# Reading a nanobody interface with NSE2

The target is the E3 SUMO-protein ligase NSE2.

Target sequence: MIVTQSQTNFICPITQLEMKKPVKNKVCGHTYEEEAIVRMIESKHRRRKKACCPKIGCSHTDVKMSDLVQDEALRRAIESHNKKRNRHSE

Starting nanobody, numbered sequentially along the chain: QVQLQESGGGLVQAGGSLRLSCAVSGINFDDSILYWYRQAPGKQRELVAIIYSDGGTIYADSAKGRFTISRDNTKNTVYLQMDNLKPEDTAVYYCNALASYNHYWGQGTQVTVSS

A model of the two together, with the target as the first chain:
């Protein structure tokens, strides 16, 4: 059942890649890549549908732009992690 | 069963073009988000492009201006038009669909760009 061994807080459930501009949903606490979640909300609303939180197991069914906040602590944590990985030349 | 089948890969000279296709079955294609990813040998998988259900797109910096993602909801198919190909674009290209809460992957198609 557990498929990934990645740092789960660093991976966007929409893009399945490490986030660069993470935003947090104040309602359910999950995080996403900003552009990806904004586009998902817009796409659903254009089709007159609600945007469900894309995190597996989340019951939140109405993600709104007003519920999203920048997650600066997570962004800095991801940036710090990448700097350690990028120092491979000894 | 959910199936994603890529096609259109191959060997091409630098500066050339290829069009990848991914036929999708077993999900509600019209409501899905479609993706192209790629993975070069020894590198991590990277996003190439996303197309949302309303046709809105996101491109990785490496793809902007050269690659175009599109979808044909009548054929349940997502495309990646790749122009001005460079040796650095050599990779296995994967399509992916997000339907409901699940990502579904194709098996990939090899693109090789020779200099």
């Amino acid at each position: 059942m557990i498929v990934t061994q990645s740092q789960t807080n660093f991976i966007c459930p929409i893009t399945q890649l490490e986030m660069k501009k993470p935003v947090k949903n104040k309602v359910c606490g999950h995080t996403y890549e900003e552009e990806a979640i904004v586009r998902m909300i817009e796409s659903k609303h254009r089709r007159r549908k609600k945007a469900c939180c894309p995190k597996i197991g989340c019951s939140h069914t109405d993600v709104k732009m007003s519920d999203l906040v920048q997650d600066e602590a997570l962004r800095r944590a991801i940036e710090s992690h990448n700097k350690k990985r990028n120092r491979h030349s000894e | 069963q959910v199936q994603l089948q890529e096609s259109g890969g191959g060997l091409v000279q630098a500066g050339g073009s290829l069009r990848l296709s991914c036929a999708v079955s077993g999900i509600n294609f019209d409501d899905s988000i479609l993706y192209w990813y790629r993975q070069a040998p020894g590198k991590q998988r990277e996003l190439v492009a996303i197309i949302y259900s309303d046709g809105g797109t996101i491109y990785a910096d490496s793809a902007k201006g050269r690659f175009t993602i599109s979808r044909d909801n009548t054929k349940n198919t997502v495309y990646l038009q790749m122009d001005n190909l460079k040796p650095e674009d050599t990779a296995v290209y994967y399509c992916n669909a997000l339907a409901s809460y699940n990502h579904y992957w194709g098996q990939g198609t090899q693109v090789t760009v020779s200099s």

Every structure and binding outcome described here is a computed prediction, not a measurement.

## CDR1, CDR2 and the target helix

Q: The first step is Y52W. Binder Tyr52 hydrogen-bonds to the target's Ala36 backbone and rests against Arg39, Met40 and Ser43. What would you expect this edit to do to binding?

A: Weaken it, by prediction, so the starting design remains the incumbent, the best so far. The variant has no reliable pose; tryptophan may be too bulky, and it lacks tyrosine's hydroxyl.

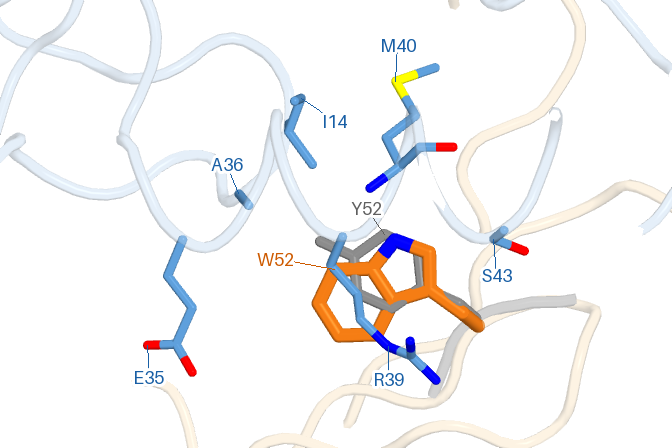
Y52W near target Ala36, Arg39, Met40 and Ser43, with the old side chain gray, the new one orange and target residues blue. Dashes in these pictures mark polar contacts in a single prediction; a bond that most other predictions lack is treated as absent in the text.

Q: Binder Asp30 makes a backbone hydrogen bond to target Arg47, while Asp54 hydrogen-bonds to target Ser43 and salt-bridges Arg46. Would D30E with D54R be a step backward?

A: Yes, predicted binding worsens greatly, and the binder's placement is uncertain. An arginine may be repelled by this basic patch, though neither edit is isolated.

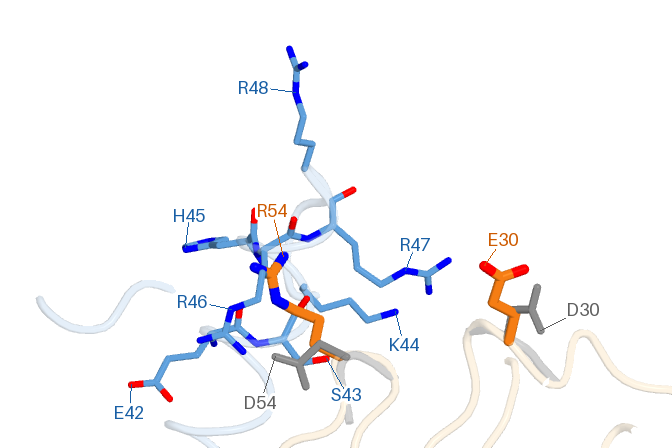
D54R and D30E overlaid on the earlier pose, near target Ser43, Arg46 and Arg47.

Q: Binder Tyr101 lies against target Cys52, Cys53 and Pro54, and Asp54 holds target Ser43 and Arg46. Does D54S with Y101I make the binder less effective?

A: Yes, far less effective in the prediction. Without a trustworthy pose, the loss cannot be traced to either site.

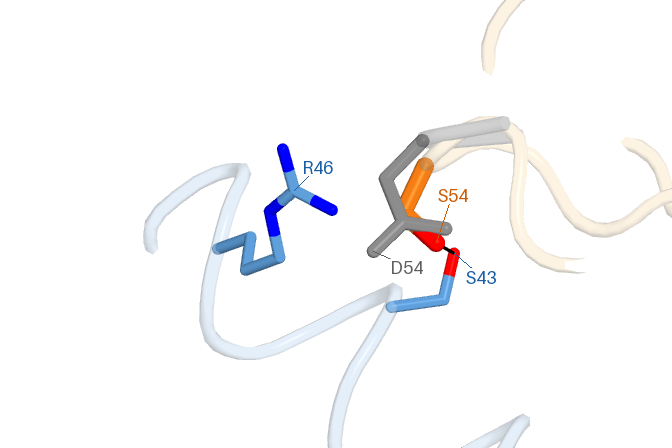
D54S beside target Ser43 and Arg46.

Q: How does binding shift with D54A alone, which removes the carboxylate facing target Ser43 and Arg46?

A: Predicted binding shifts sharply downward, and no dependable pose emerges. The starting design seems to rely on that side chain's salt bridge and hydrogen bond.

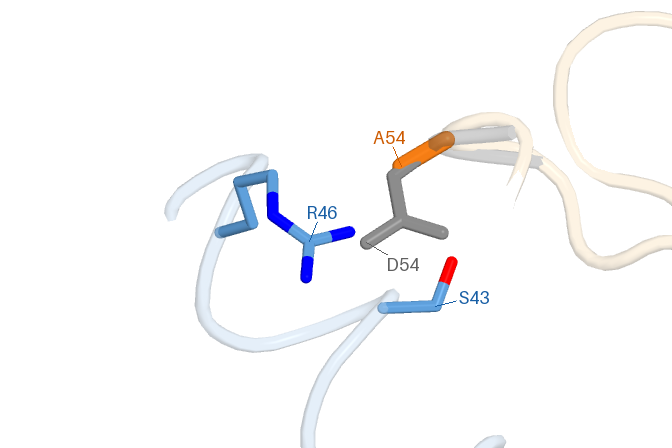
D54A beside target Ser43 and Arg46.

Q: Binder Ile58 leans on target Glu35 and Arg39. Does I58R undermine what the incumbent does well?

A: Yes, modelled binding falls, and the new contacts are uncertain. Arginine could pair with Glu35, but repulsion from Arg39 or poorer packing may outweigh that.

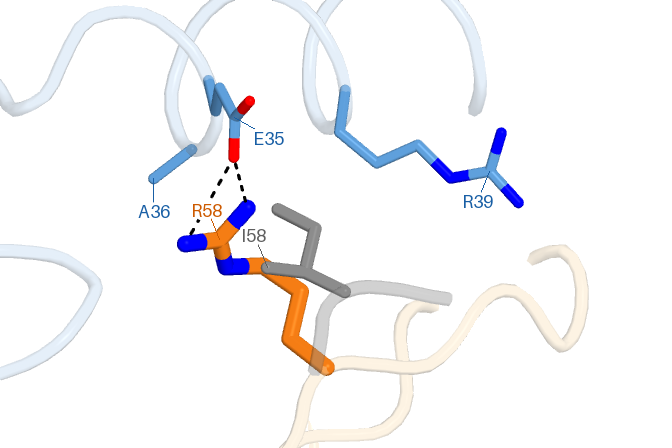
I58R near target Glu35, Ala36 and Arg39.

Q: Binder Asp31 forms salt bridges with target Arg47 and Lys49, as Asp54 does with target Arg46. What would you expect from D31T with D54V?

A: Much weaker predicted binding, with no settled pose. Removing both acids plausibly leaves too little attraction to the basic patch.

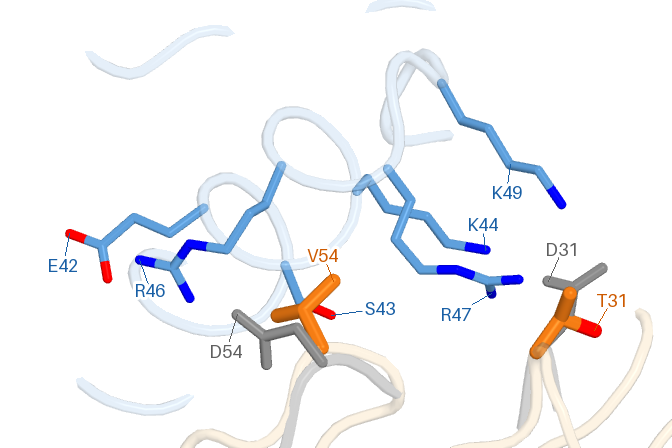
D54V and D31T overlaid on the earlier pose, near target Arg46, Arg47 and Lys49.

## CDR1, CDR3 and the target loops

Q: Binder His103 hydrogen-bonds to the target's Pro13 backbone and to Gln16. Would H103K set the binder back?

A: Yes, computed binding worsens. The pose is unreliable, but a flexible lysine may fail to reproduce the geometry of the ring's hydrogen bonds.

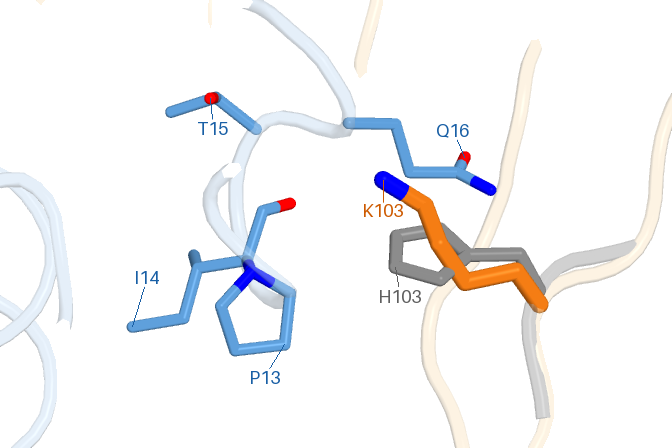
H103K overlaid on the earlier pose, near target Pro13 and Gln16.

Q: Binder Tyr35 touches target Ile14 and hydrogen-bonds to its backbone, while Asp54 engages target Ser43 and Arg46. Does Y35M with D54L render the binder less effective?

A: Yes, it is predicted to be far less effective and cannot be placed reliably. Both edits remove polar groups, so lost bonds at either site could be responsible.

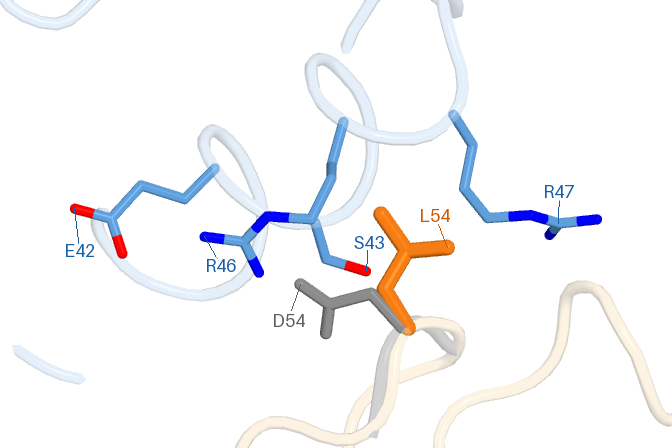
D54L overlaid on the earlier pose, near target Ser43, Arg46 and Arg47.

Q: Binder Asp31 pairs with target Arg47 and Lys49, and His103 bonds to target Pro13 and Gln16. How does binding shift, if at all, with D31L and H103M?

A: It shifts far downward in the prediction, leaving no clear pose. Hydrophobic side chains probably cannot replace these polar contacts, though each edit's share is unknown.

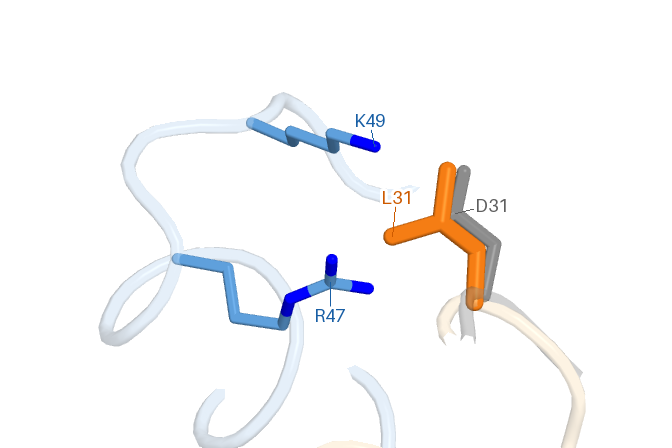
D31L overlaid on the earlier pose, near target Arg47 and Lys49.

Q: D31H replaces the acid facing target Arg47 and Lys49, and Y101V replaces the ring against target Cys52, Cys53 and Pro54. Does this pair undermine the incumbent?

A: No, predicted binding keeps pace, and the incumbent stays. His31 only grazes target Lys44 and Arg47, Val101 meets target Pro54 and Ile56, and binder His103 loses its hydrogen bond to target Gln16. The new packing may offset the polar losses.

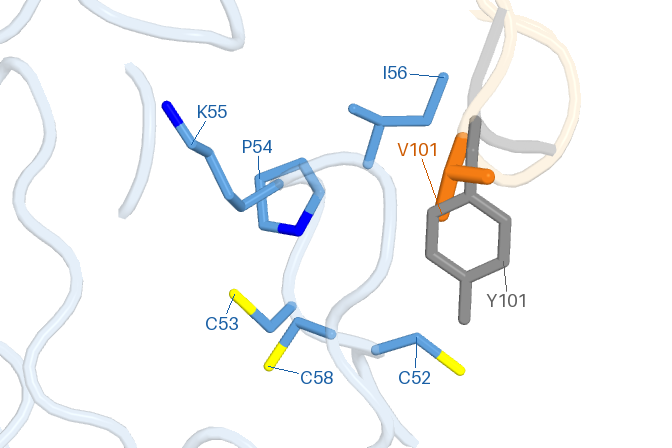
Y101V near target Cys53, Pro54 and Ile56.

Q: With binder Tyr101 still against target Cys52, Cys53 and Pro54, what would you expect Y101K to do?

A: Strengthen predicted binding greatly, making this variant the incumbent. Lys101 hydrogen-bonds to the backbones of target Cys53 and Cys58 and lies along Pro54 and Ile56. Its amine probably suits the loop's carbonyl oxygens while its carbon chain supplies packing.

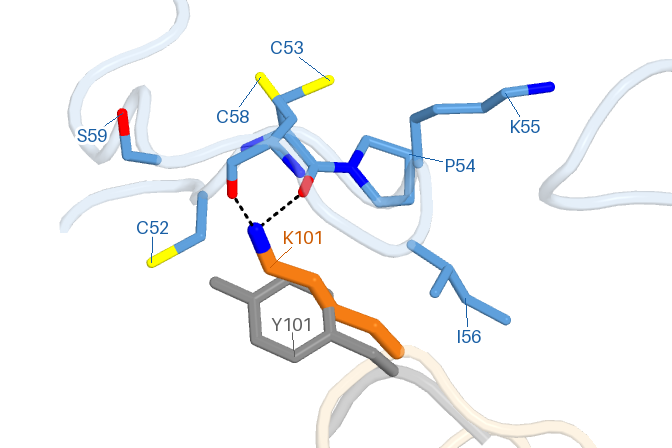
Y101K near target Cys53, Pro54, Ile56 and Cys58.

## CDR2 and the target's Arg39 to Arg47 stretch

Q: In the new incumbent, binder Thr57 only brushes target Arg39. Would T57Q be a step backward?

A: Yes, modelled binding worsens. Gln57 makes similarly faint contact with Arg39, so the contacts do not explain the loss.

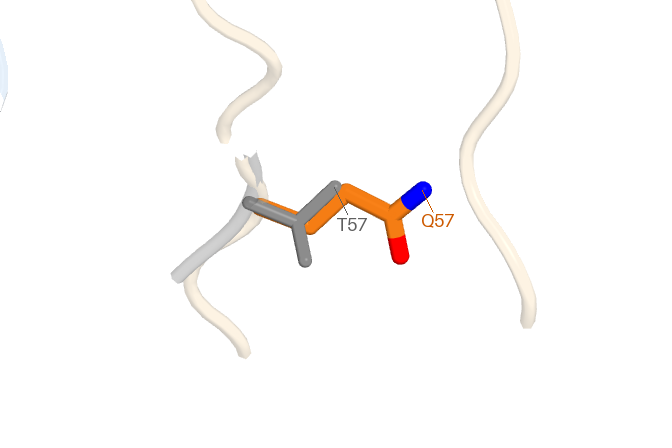
T57Q, with no target residue close enough to be drawn.

Q: Binder Ser53 hydrogen-bonds to target Ser43 and touches Arg47, while binder Asn102 scarcely reaches target Ile56. Does S53D with N102L make the binder less effective?

A: No, it is predicted to be more effective, and both edits carry forward. Asp53 keeps a hydrogen bond to target Ser43 and adds salt bridges to Lys44 and Arg47, while Leu102 settles against target Ile56. Binder Asp31 also gains a backbone hydrogen bond to target Lys44. Charge pairing, hydrophobic contact or both may account for the gain.

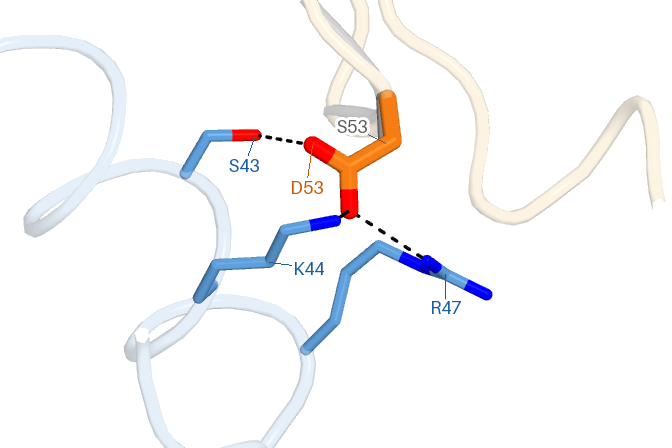
S53D beside target Ser43, Lys44 and Arg47.

Q: Binder Asp54 still bonds to target Ser43 and Arg46, and His103 to target Pro13 and Gln16. How does binding shift with D54E and H103N?

A: Computed binding drops steeply. Glu54 keeps the backbone hydrogen bond to Ser43 but loses the side-chain bond and the Arg46 salt bridge. Asn103 bonds to Gln16 but no longer to Pro13. Similar polarity with a different reach may spoil the geometry at either site.

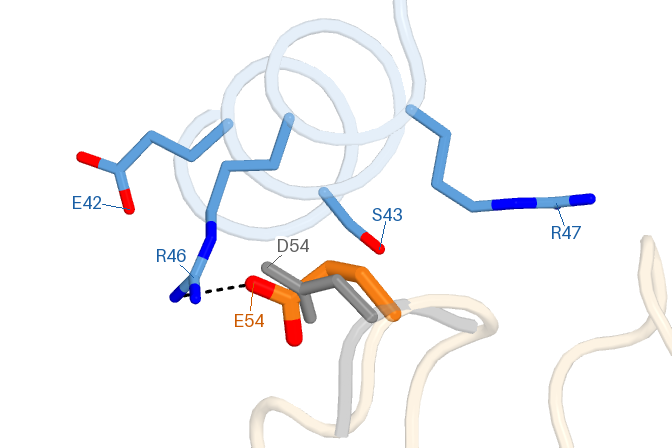
D54E near target Ser43, Arg46 and Arg47.

Q: Binder Asp30 has its backbone hydrogen bond to target Arg47, and Asp54 its bonds to target Ser43 and Arg46. Does D30T with D54A undermine the incumbent?

A: No, it builds on it in the prediction, and both edits are kept. Thr30 and Ala54 retain the backbone bonds, and Ala54 still touches target Ser43, Arg46 and Arg47, without the salt bridge. D54A was very costly in the starting design, so perhaps binder Asp53 and Lys101 now make that acid dispensable. The contacts do not explain the gain itself, and neither edit can claim it alone.

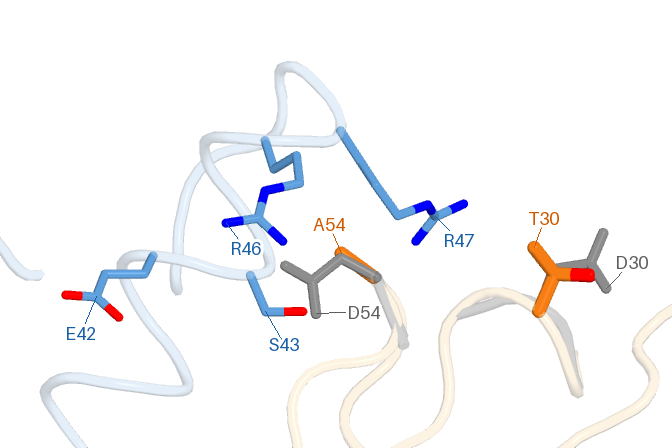
D54A and D30T near target Ser43, Arg46 and Arg47.

Q: Binder Ala54 sits against target Ser43, Arg46 and Arg47, and Thr57 now makes a backbone hydrogen bond to target Arg39. What would you expect from A54L with T57R?

A: Much weaker predicted binding, so the incumbent stays. Leu54 keeps alanine's contacts, but Arg57 merely skims Arg39, and binder Asp53 loses a backbone bond to target Ser43 and its packing against Lys44. Added bulk or positive charge may unsettle CDR2.

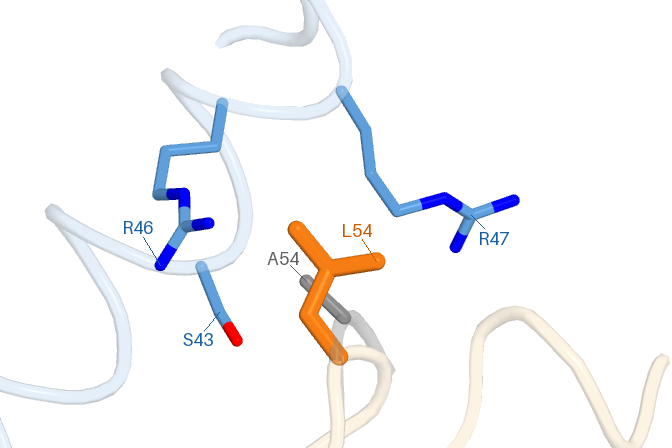
A54L beside target Ser43, Arg46 and Arg47.

## The whole interface

The best design in the series carries D30T, S53D, D54A, Y101K and N102L, and is predicted to bind far better than the start.

Final sequence: QVQLQESGGGLVQAGGSLRLSCAVSGINFTDSILYWYRQAPGKQRELVAIIYDAGGTIYADSAKGRFTISRDNTKNTVYLQMDNLKPEDTAVYYCNALASKLHYWGQGTQVTVSS

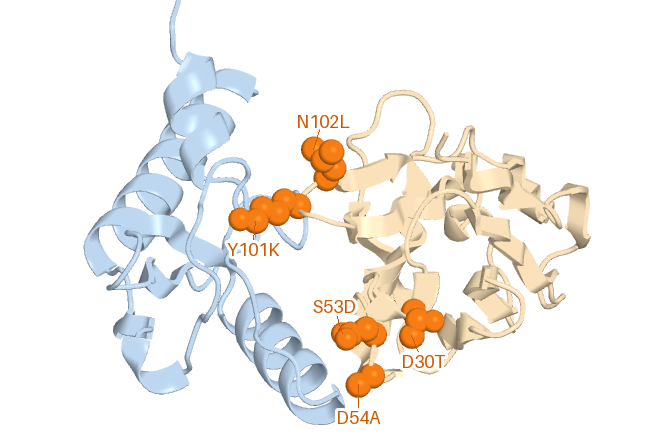
The final complex, with the target pale blue, the binder pale orange and side chains that differ from the start as orange spheres.

Along the target helix, the predictions favor acids at binder positions 31 and 53, facing target Lys44, Arg47 and neighboring Lys49. They prefer the binder's Tyr52, Thr57 and Ile58 to the larger replacements tried. Position 54 depends on context: aspartate matters in the starting design, while alanine serves in the final combination.

At the target loops, the clearest predicted gain comes from lysine at binder position 101, which reaches the backbone of target Cys53 and Cys58. Leu102 may help by covering target Ile56. Binder Tyr35, Tyr37 and His103 supply hydrogen bonds along target Pro13 to Gln16.

The predictions favor keeping arginine out of the CDR2 positions facing the basic helix, avoiding long side chains at 54, and retaining histidine at 103, although much of that evidence comes from paired edits.